Minibinder substitutions against a RelE/ParE family toxin

The target is a type II toxin-antitoxin system RelE/ParE family toxin from an Omnitrophica bacterium.

Target sequence: MKSFEIVIQDSAIREMEVAYEWIADEAPMAATNWYNGCIDAVESLREFPKRCPLAPENEFFKPEIRQLLYGERNHAYRILFTIHKNSVHILHVRHGAMRWLGEEN

Starting binder sequence: QNLSKEEKLAAFRRKFNEYVQNWYEKELEAMEEFKKEYEALGDDEEAREALVNQYEEAFEDMAEQFDKEFKYYAEKYKEIKKQ

A model of the two together, with the target as the first chain:
């Protein structure tokens, strides 16, 4: 079974830190659990990363961009990534599935 | 029903978010089932390779199905926004 290397871009790390801090302002234990779960979700992409559908951003990008949904119902985060040979590159961790449809606000 | 545009958008958001979440939950369940079946095959490398190929195809088909259904939701969203 093919196992991909995970490469987390600086932009994704910063976005995870921002999300962590936002949650921690209200609930520090929940923030830690969220962050660990997010890392587990990213690590799951070592196997079958093509199981994740293409992200809407893919219409404007040359490389194939896919997304993995992580989190609670109605408040999910989108983990945006691309696959290059034997590596999965994590590009962004963004809040909200409705941003997918170009919803303003 | 006589729903306002805002009420229609709120209902759509809940339905779309639920659809997306249920899809990813099914994806996670399939990954867990794969792992369980893969481990149960022990050192049978031929059977393990066949299982990997089976799940690769199934996962890619699931992702393609999601893309088709996403287009339905995208059109529905545009319809509500234009009211």

Every structure and outcome here reflects a computer model's picture of the interface, not a laboratory measurement.

1. How is binding affected by the binder substitutions p.Tyr24Trp and p.Val52Ile? Prediction: Negatively. In the parent, meaning the best design so far, Tyr24 on helix 1 rests against target Leu69, and Val52 on helix 2 meets target Met1 and Phe48. Both replacements are bulkier and may not fit, but the variant cannot be placed reliably on the target, so the cause is uncertain. The starting design remains the parent.

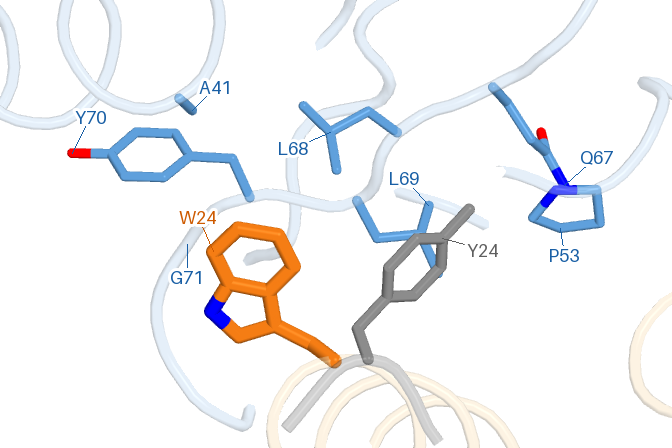
The p.Tyr24Trp site near target Pro53, Gln67, Leu68 and Leu69, with the old side chain gray, the new one orange and target residues blue. The close-ups each come from a single predicted structure, whose polar contacts are dashed; some don't hold up in repeat predictions, and the text doesn't count them.

2. Does the variant with p.Gln21Lys and p.Met31Tyr weaken or strengthen association with the target? Prediction: Weakens it greatly. On the parent's helix 1, Gln21 only grazes target residues Gly71 to Arg73, while Met31 lies against target Phe48 and Arg51. Tyrosine's hydroxyl may be hard to accommodate there, though without a dependable structure the new lysine is also a suspect. Neither is kept.

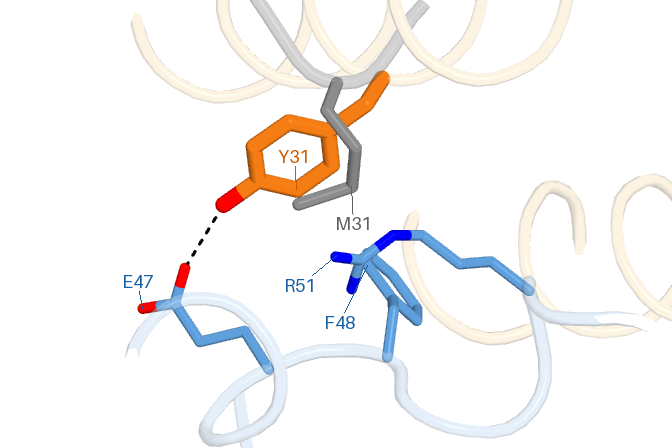
The p.Met31Tyr site with target Glu47, Phe48 and Arg51.

3. What's the binding verdict on p.Glu27Leu with p.Met31Phe? Prediction: Indifferent, with no real change. On helix 1, Leu27 still touches target Arg51 but gives up glutamate's salt bridge to it. Binder Phe31 keeps methionine's partners and adds target Glu47, while binder Arg13, Phe16 and Val20 lose some packing. Gains and losses may cancel, and the parent stays.

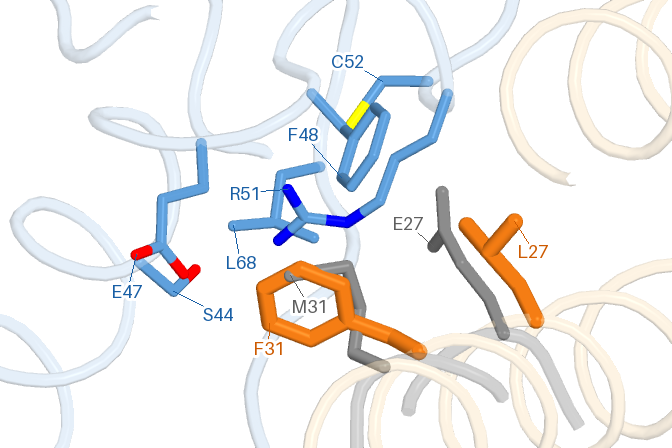
The p.Met31Phe and p.Glu27Leu sites with target Glu47, Phe48, Arg51 and Leu68.

4. True or false: compared with the parent, p.Glu45Ser with p.Phe70Tyr changes binding very little. Prediction: False; binding improves greatly. Both sit on helix 2, where position 45 has no lasting target contact before or after. Binder Phe70 touches target Pro56, Trp100 and Leu101, whereas Tyr70 retains only Trp100, and some packing disappears elsewhere. These contacts do not explain the gain, and neither substitution can be credited alone. Both pass into the new parent.

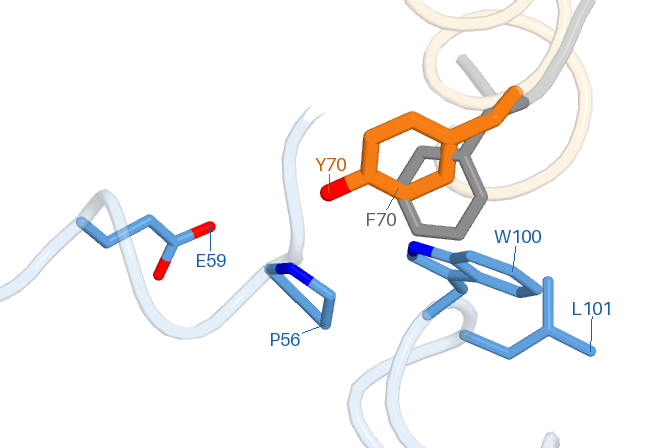
The p.Phe70Tyr site with target Pro56, Glu59, Trp100 and Leu101.

5. How is binding affected by p.Asn17Gln with p.Gln21Glu? Prediction: Negatively. On helix 1, position 17 meets target Met98 either way. Binder Glu21 forms a salt bridge with target Arg73 but lacks Gln21's hydrogen bond to that residue's backbone. Binder Asn22 and Glu25 also lose their polar links to that arginine, so the new charge pair may displace a more useful network. The parent is unchanged.

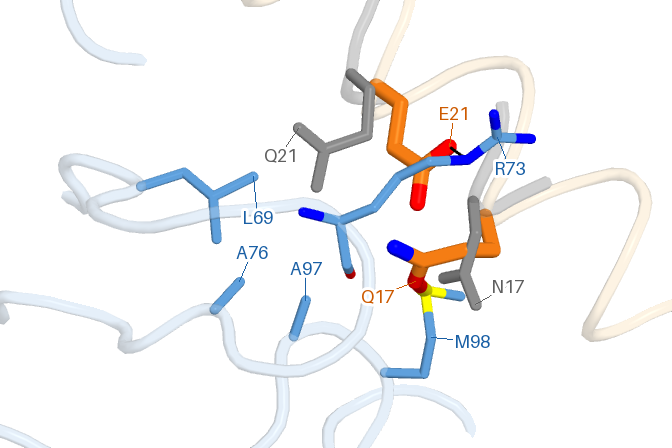
The p.Gln21Glu and p.Asn17Gln sites with target Leu69, Arg73 and Met98.

6. Do p.Tyr38Met and p.Phe59Tyr together weaken or strengthen the association? Prediction: They weaken it sharply. The parent's Tyr38, on helix 1, hardly reaches target Met1, but its Phe59, on helix 2, presses against target Phe48 and Arg51. Burying a hydroxyl there could be costly, although no trustworthy complex emerges to check this. Both substitutions are dropped.

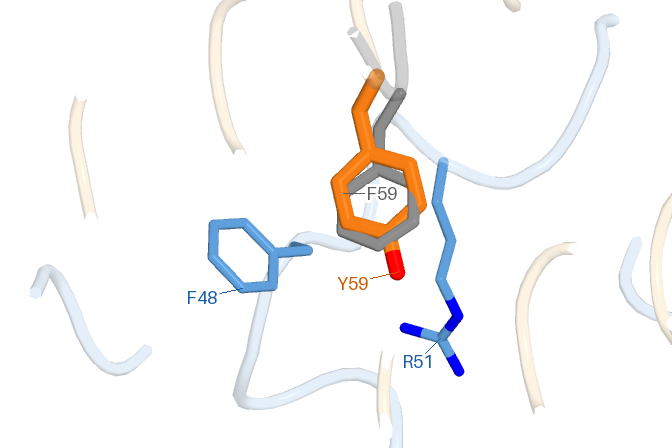
The p.Phe59Tyr site with target Phe48 and Arg51.

7. What's the binding verdict on p.Glu27Met with p.Ala74Lys? Prediction: Favorable, with stronger binding. In this parent, Glu27 touches target Arg51 without a salt bridge, and methionine preserves the contact, plausibly suiting arginine's hydrocarbon stem. On helix 2, Ala74 merely brushes target Trp100 and Leu101, whereas the longer, positive Lys74 forms a salt bridge with target Glu59. Binder Tyr70 gains a hydrogen bond to the backbone of target Trp100, while binder Gln21 loses its bond to target Arg73. The new links may explain the gain, but neither substitution is tested alone. This design becomes the parent.

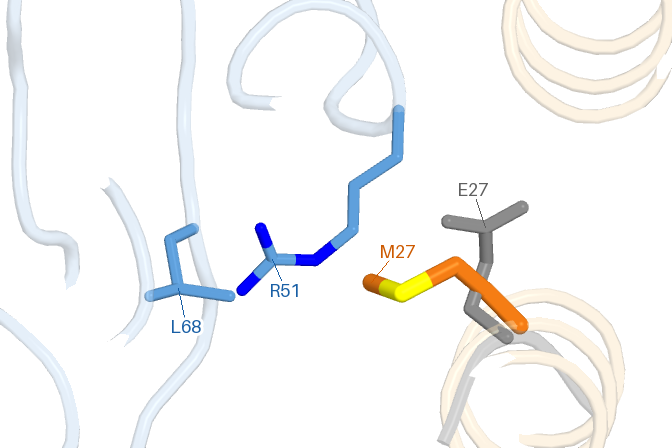
The p.Glu27Met site with target Arg51 and Leu68.

8. True or false: p.Gln21Glu with p.Met31Gln leaves binding much as it is in the parent. Prediction: False; binding deteriorates severely. The parent's Gln21 leans on target Arg73, and its Met31 on target Phe48 and Arg51. The variant has no reliable placement. A polar amide probably suits the Phe48 ring poorly, but Glu21 also appears in design 5 and may share the blame. Neither is retained.

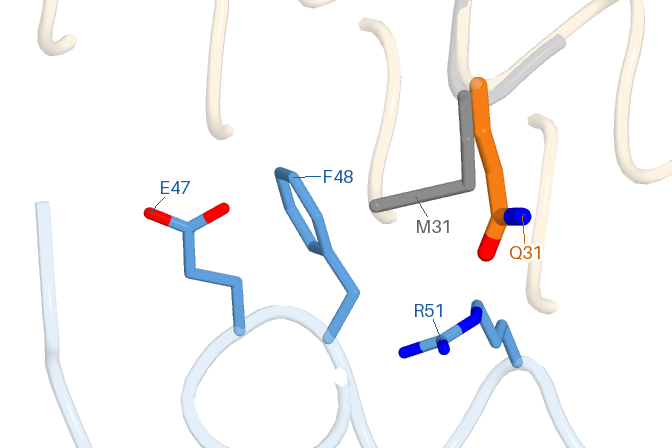
The p.Met31Gln site with target Glu47, Phe48 and Arg51, the variant overlaid on the parent's pose.

9. How is binding affected by p.Phe16His with p.Glu56Asp? Prediction: Negatively. Phe16 on helix 1 covers target Trp100 and Leu101, while the more polar histidine finds no consistent partner. Binder Phe66 and Tyr70 let go of that tryptophan too. On helix 2, Asp56 still meets target Phe48, so the loosened hydrophobic cluster is the likelier cause. The parent stands.

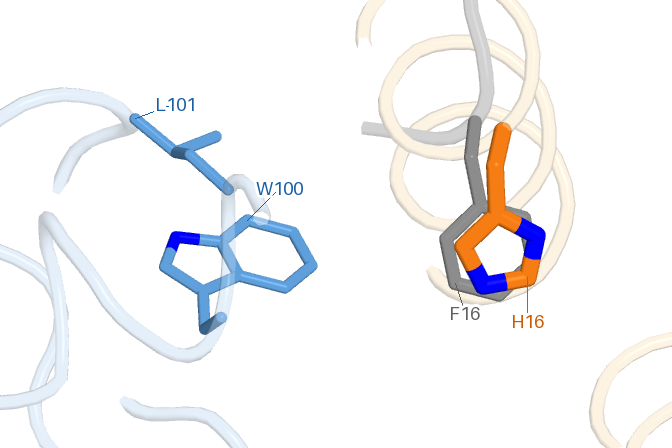
The p.Phe16His site with target Trp100 and Leu101.

10. Does the variant with p.Met27Ser and p.Phe66Val weaken or strengthen the association? Prediction: Weakens it. Binder Ser27 lacks methionine's contact with target Arg51. On helix 2, Phe66 spans target Pro53 and Trp100, but valine reaches only the proline, and binder Phe16 loses target Leu101. Both replacements seem too short to fill their sites, and neither is carried forward.

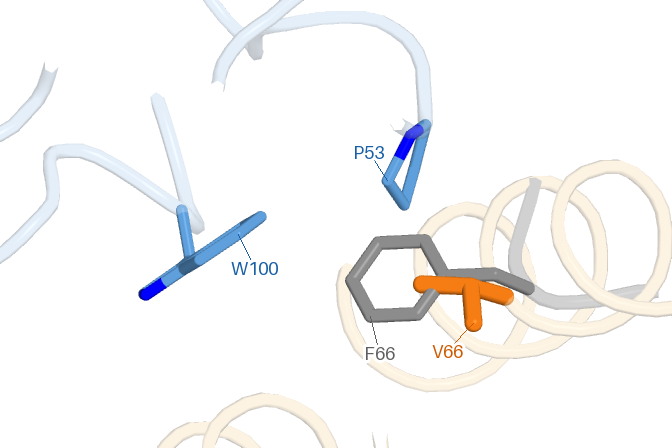
The p.Phe66Val site with target Pro53 and Trp100.

11. What's the binding verdict on p.Met31Ile with p.Phe66Leu? Prediction: Unfavorable, with much weaker binding. The parent sets Met31 against target Phe48 and Arg51, and Phe66 against target Pro53 and Trp100. The variant's arrangement is too uncertain to read. Since both replacements are hydrophobic, shape probably matters at one or both sites: isoleucine branches near the backbone, and leucine lacks a flat ring. The parent is retained.

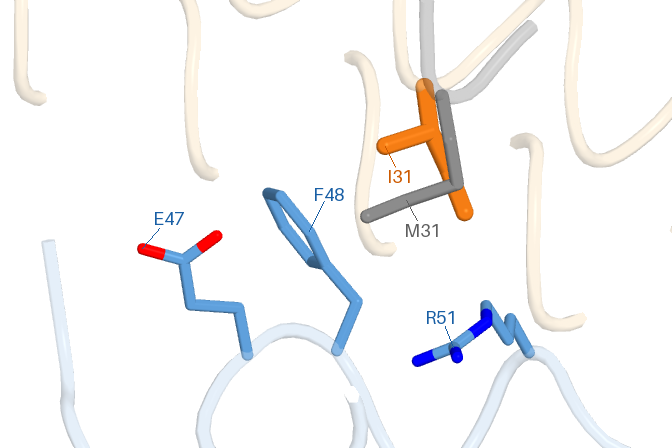
The p.Met31Ile site with target Glu47, Phe48 and Arg51.

12. True or false: compared with the parent, p.Glu60Asp with p.Asp67Val makes little difference to binding. Prediction: False; binding deteriorates greatly. On helix 2, Glu60 lies along target Lys50, which the shorter aspartate scarcely reaches. Binder Asp67 hydrogen-bonds to the backbone of target Leu54, whereas valine's side chain cannot and only skims target Pro53 and Leu54. New packing by binder Ala63 and Tyr70 apparently fails to compensate. Both substitutions are discarded.

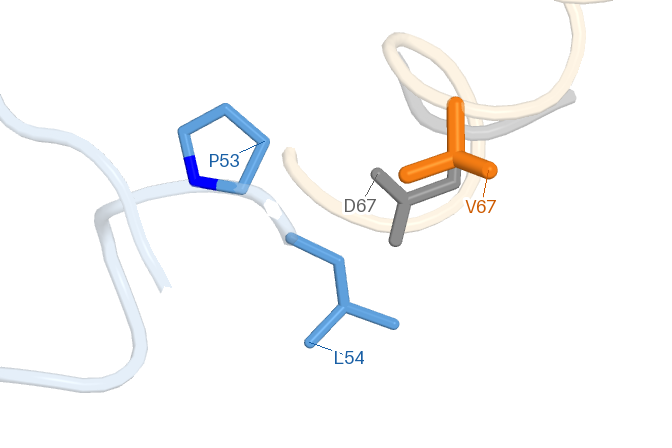
The p.Asp67Val site with target Pro53 and Leu54.

13. How is binding affected by p.Tyr24Met with p.Phe66Val? Prediction: Very negatively. The parent's Tyr24 nestles against target Pro53, Leu68 and Leu69 and hydrogen-bonds to the backbone of target Gln67. Methionine keeps only Leu69. Binder Val66 here retains both target Pro53 and Trp100, which points toward the missing tyrosine, although design 10 suggests valine may contribute. The parent stays.

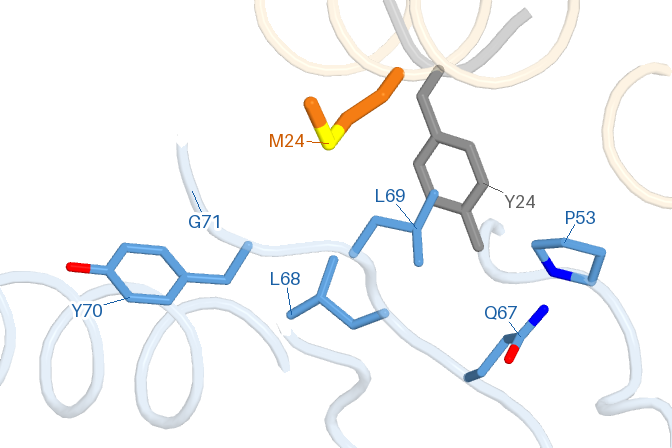
The p.Tyr24Met site with target Pro53, Gln67, Leu68 and Leu69.

14. Do p.Phe59Met and p.Phe66Pro together weaken or strengthen the association? Prediction: They weaken it greatly. With the rings gone, binder Met59 keeps target Arg51 but loses Phe48, and binder Pro66 keeps target Pro53 but loses Trp100. Proline may also distort helix 2, consistent with shifts elsewhere, including the loss of binder Tyr24's hydrogen bond. Neither substitution is kept.

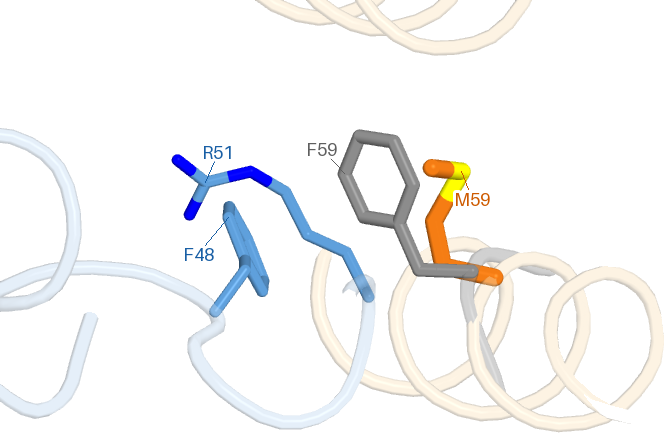
The p.Phe59Met site with target Phe48 and Arg51.

15. What's the binding verdict on p.Asp67Ala with p.Lys74Pro? Prediction: Unfavorable, with far weaker binding. Alanine removes the hydrogen bond to target Leu54, and proline removes the salt bridge to target Glu59 while possibly kinking helix 2. Binder Tyr70 also parts from target Trp100. Any of these losses could matter, and the parent is unchanged.

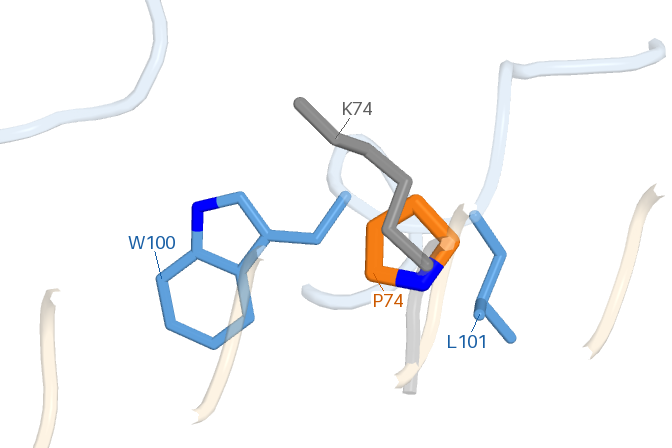
The p.Lys74Pro site with target Trp100 and Leu101, the parent binder overlaid on the new pose.

16. True or false: compared with the parent, p.Tyr24Asp with p.Phe34Tyr changes binding very little. Prediction: False; binding deteriorates sharply. Short, charged Asp24 keeps neither tyrosine's packing on target Pro53, Leu68 and Leu69 nor its bond to target Gln67. Further along helix 1, Tyr34 holds target Phe48 but loses Met1. As in design 13, removing Tyr24 is the likelier cause. The parent stands.

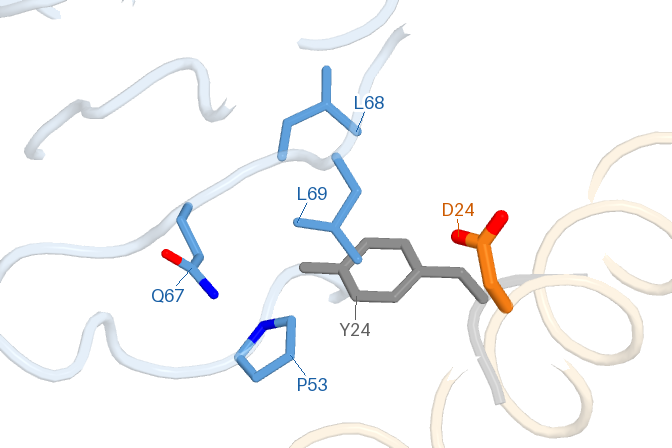
The p.Tyr24Asp site with target Pro53, Gln67, Leu68 and Leu69.

The best overall is design 7, which carries p.Glu27Met, p.Glu45Ser, p.Phe70Tyr and p.Ala74Lys and is predicted to bind far better than the starting design.

Final sequence: QNLSKEEKLAAFRRKFNEYVQNWYEKMLEAMEEFKKEYEALGDDSEAREALVNQYEEAFEDMAEQFDKEYKYYKEKYKEIKKQ

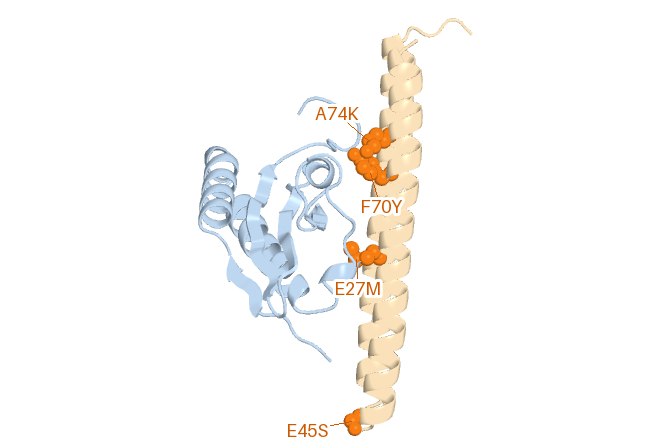
The whole final complex, with the target pale blue, the binder pale orange and side chains that differ from the start as orange spheres.

For this target, the predictions favor closely fitting hydrophobic side chains on both binder helices. Binder Met31, Phe34 and Phe59 gather around target Phe48, binder Phe16 covers target Trp100 and Leu101, and binder Phe66 bridges target Pro53 and Trp100. Binder position 27 appears to suit a side chain long enough to reach target Arg51, and leucine there is tolerated alongside phenylalanine at 31.

They also favor specific polar links: binder Tyr24, Asp67 and Tyr70 to the target backbone at Gln67, Leu54 and Trp100 respectively, and binder Lys74 to the side chain of target Glu59.

Because substitutions come in pairs, lessons about single binder positions are inferences. With that caution, the predictions argue against replacing Tyr24 or Asp67, giving up phenylalanine at 16, 59 or 66, placing a charge at 21, using tyrosine, glutamine or isoleucine at 31, and putting proline into helix 2.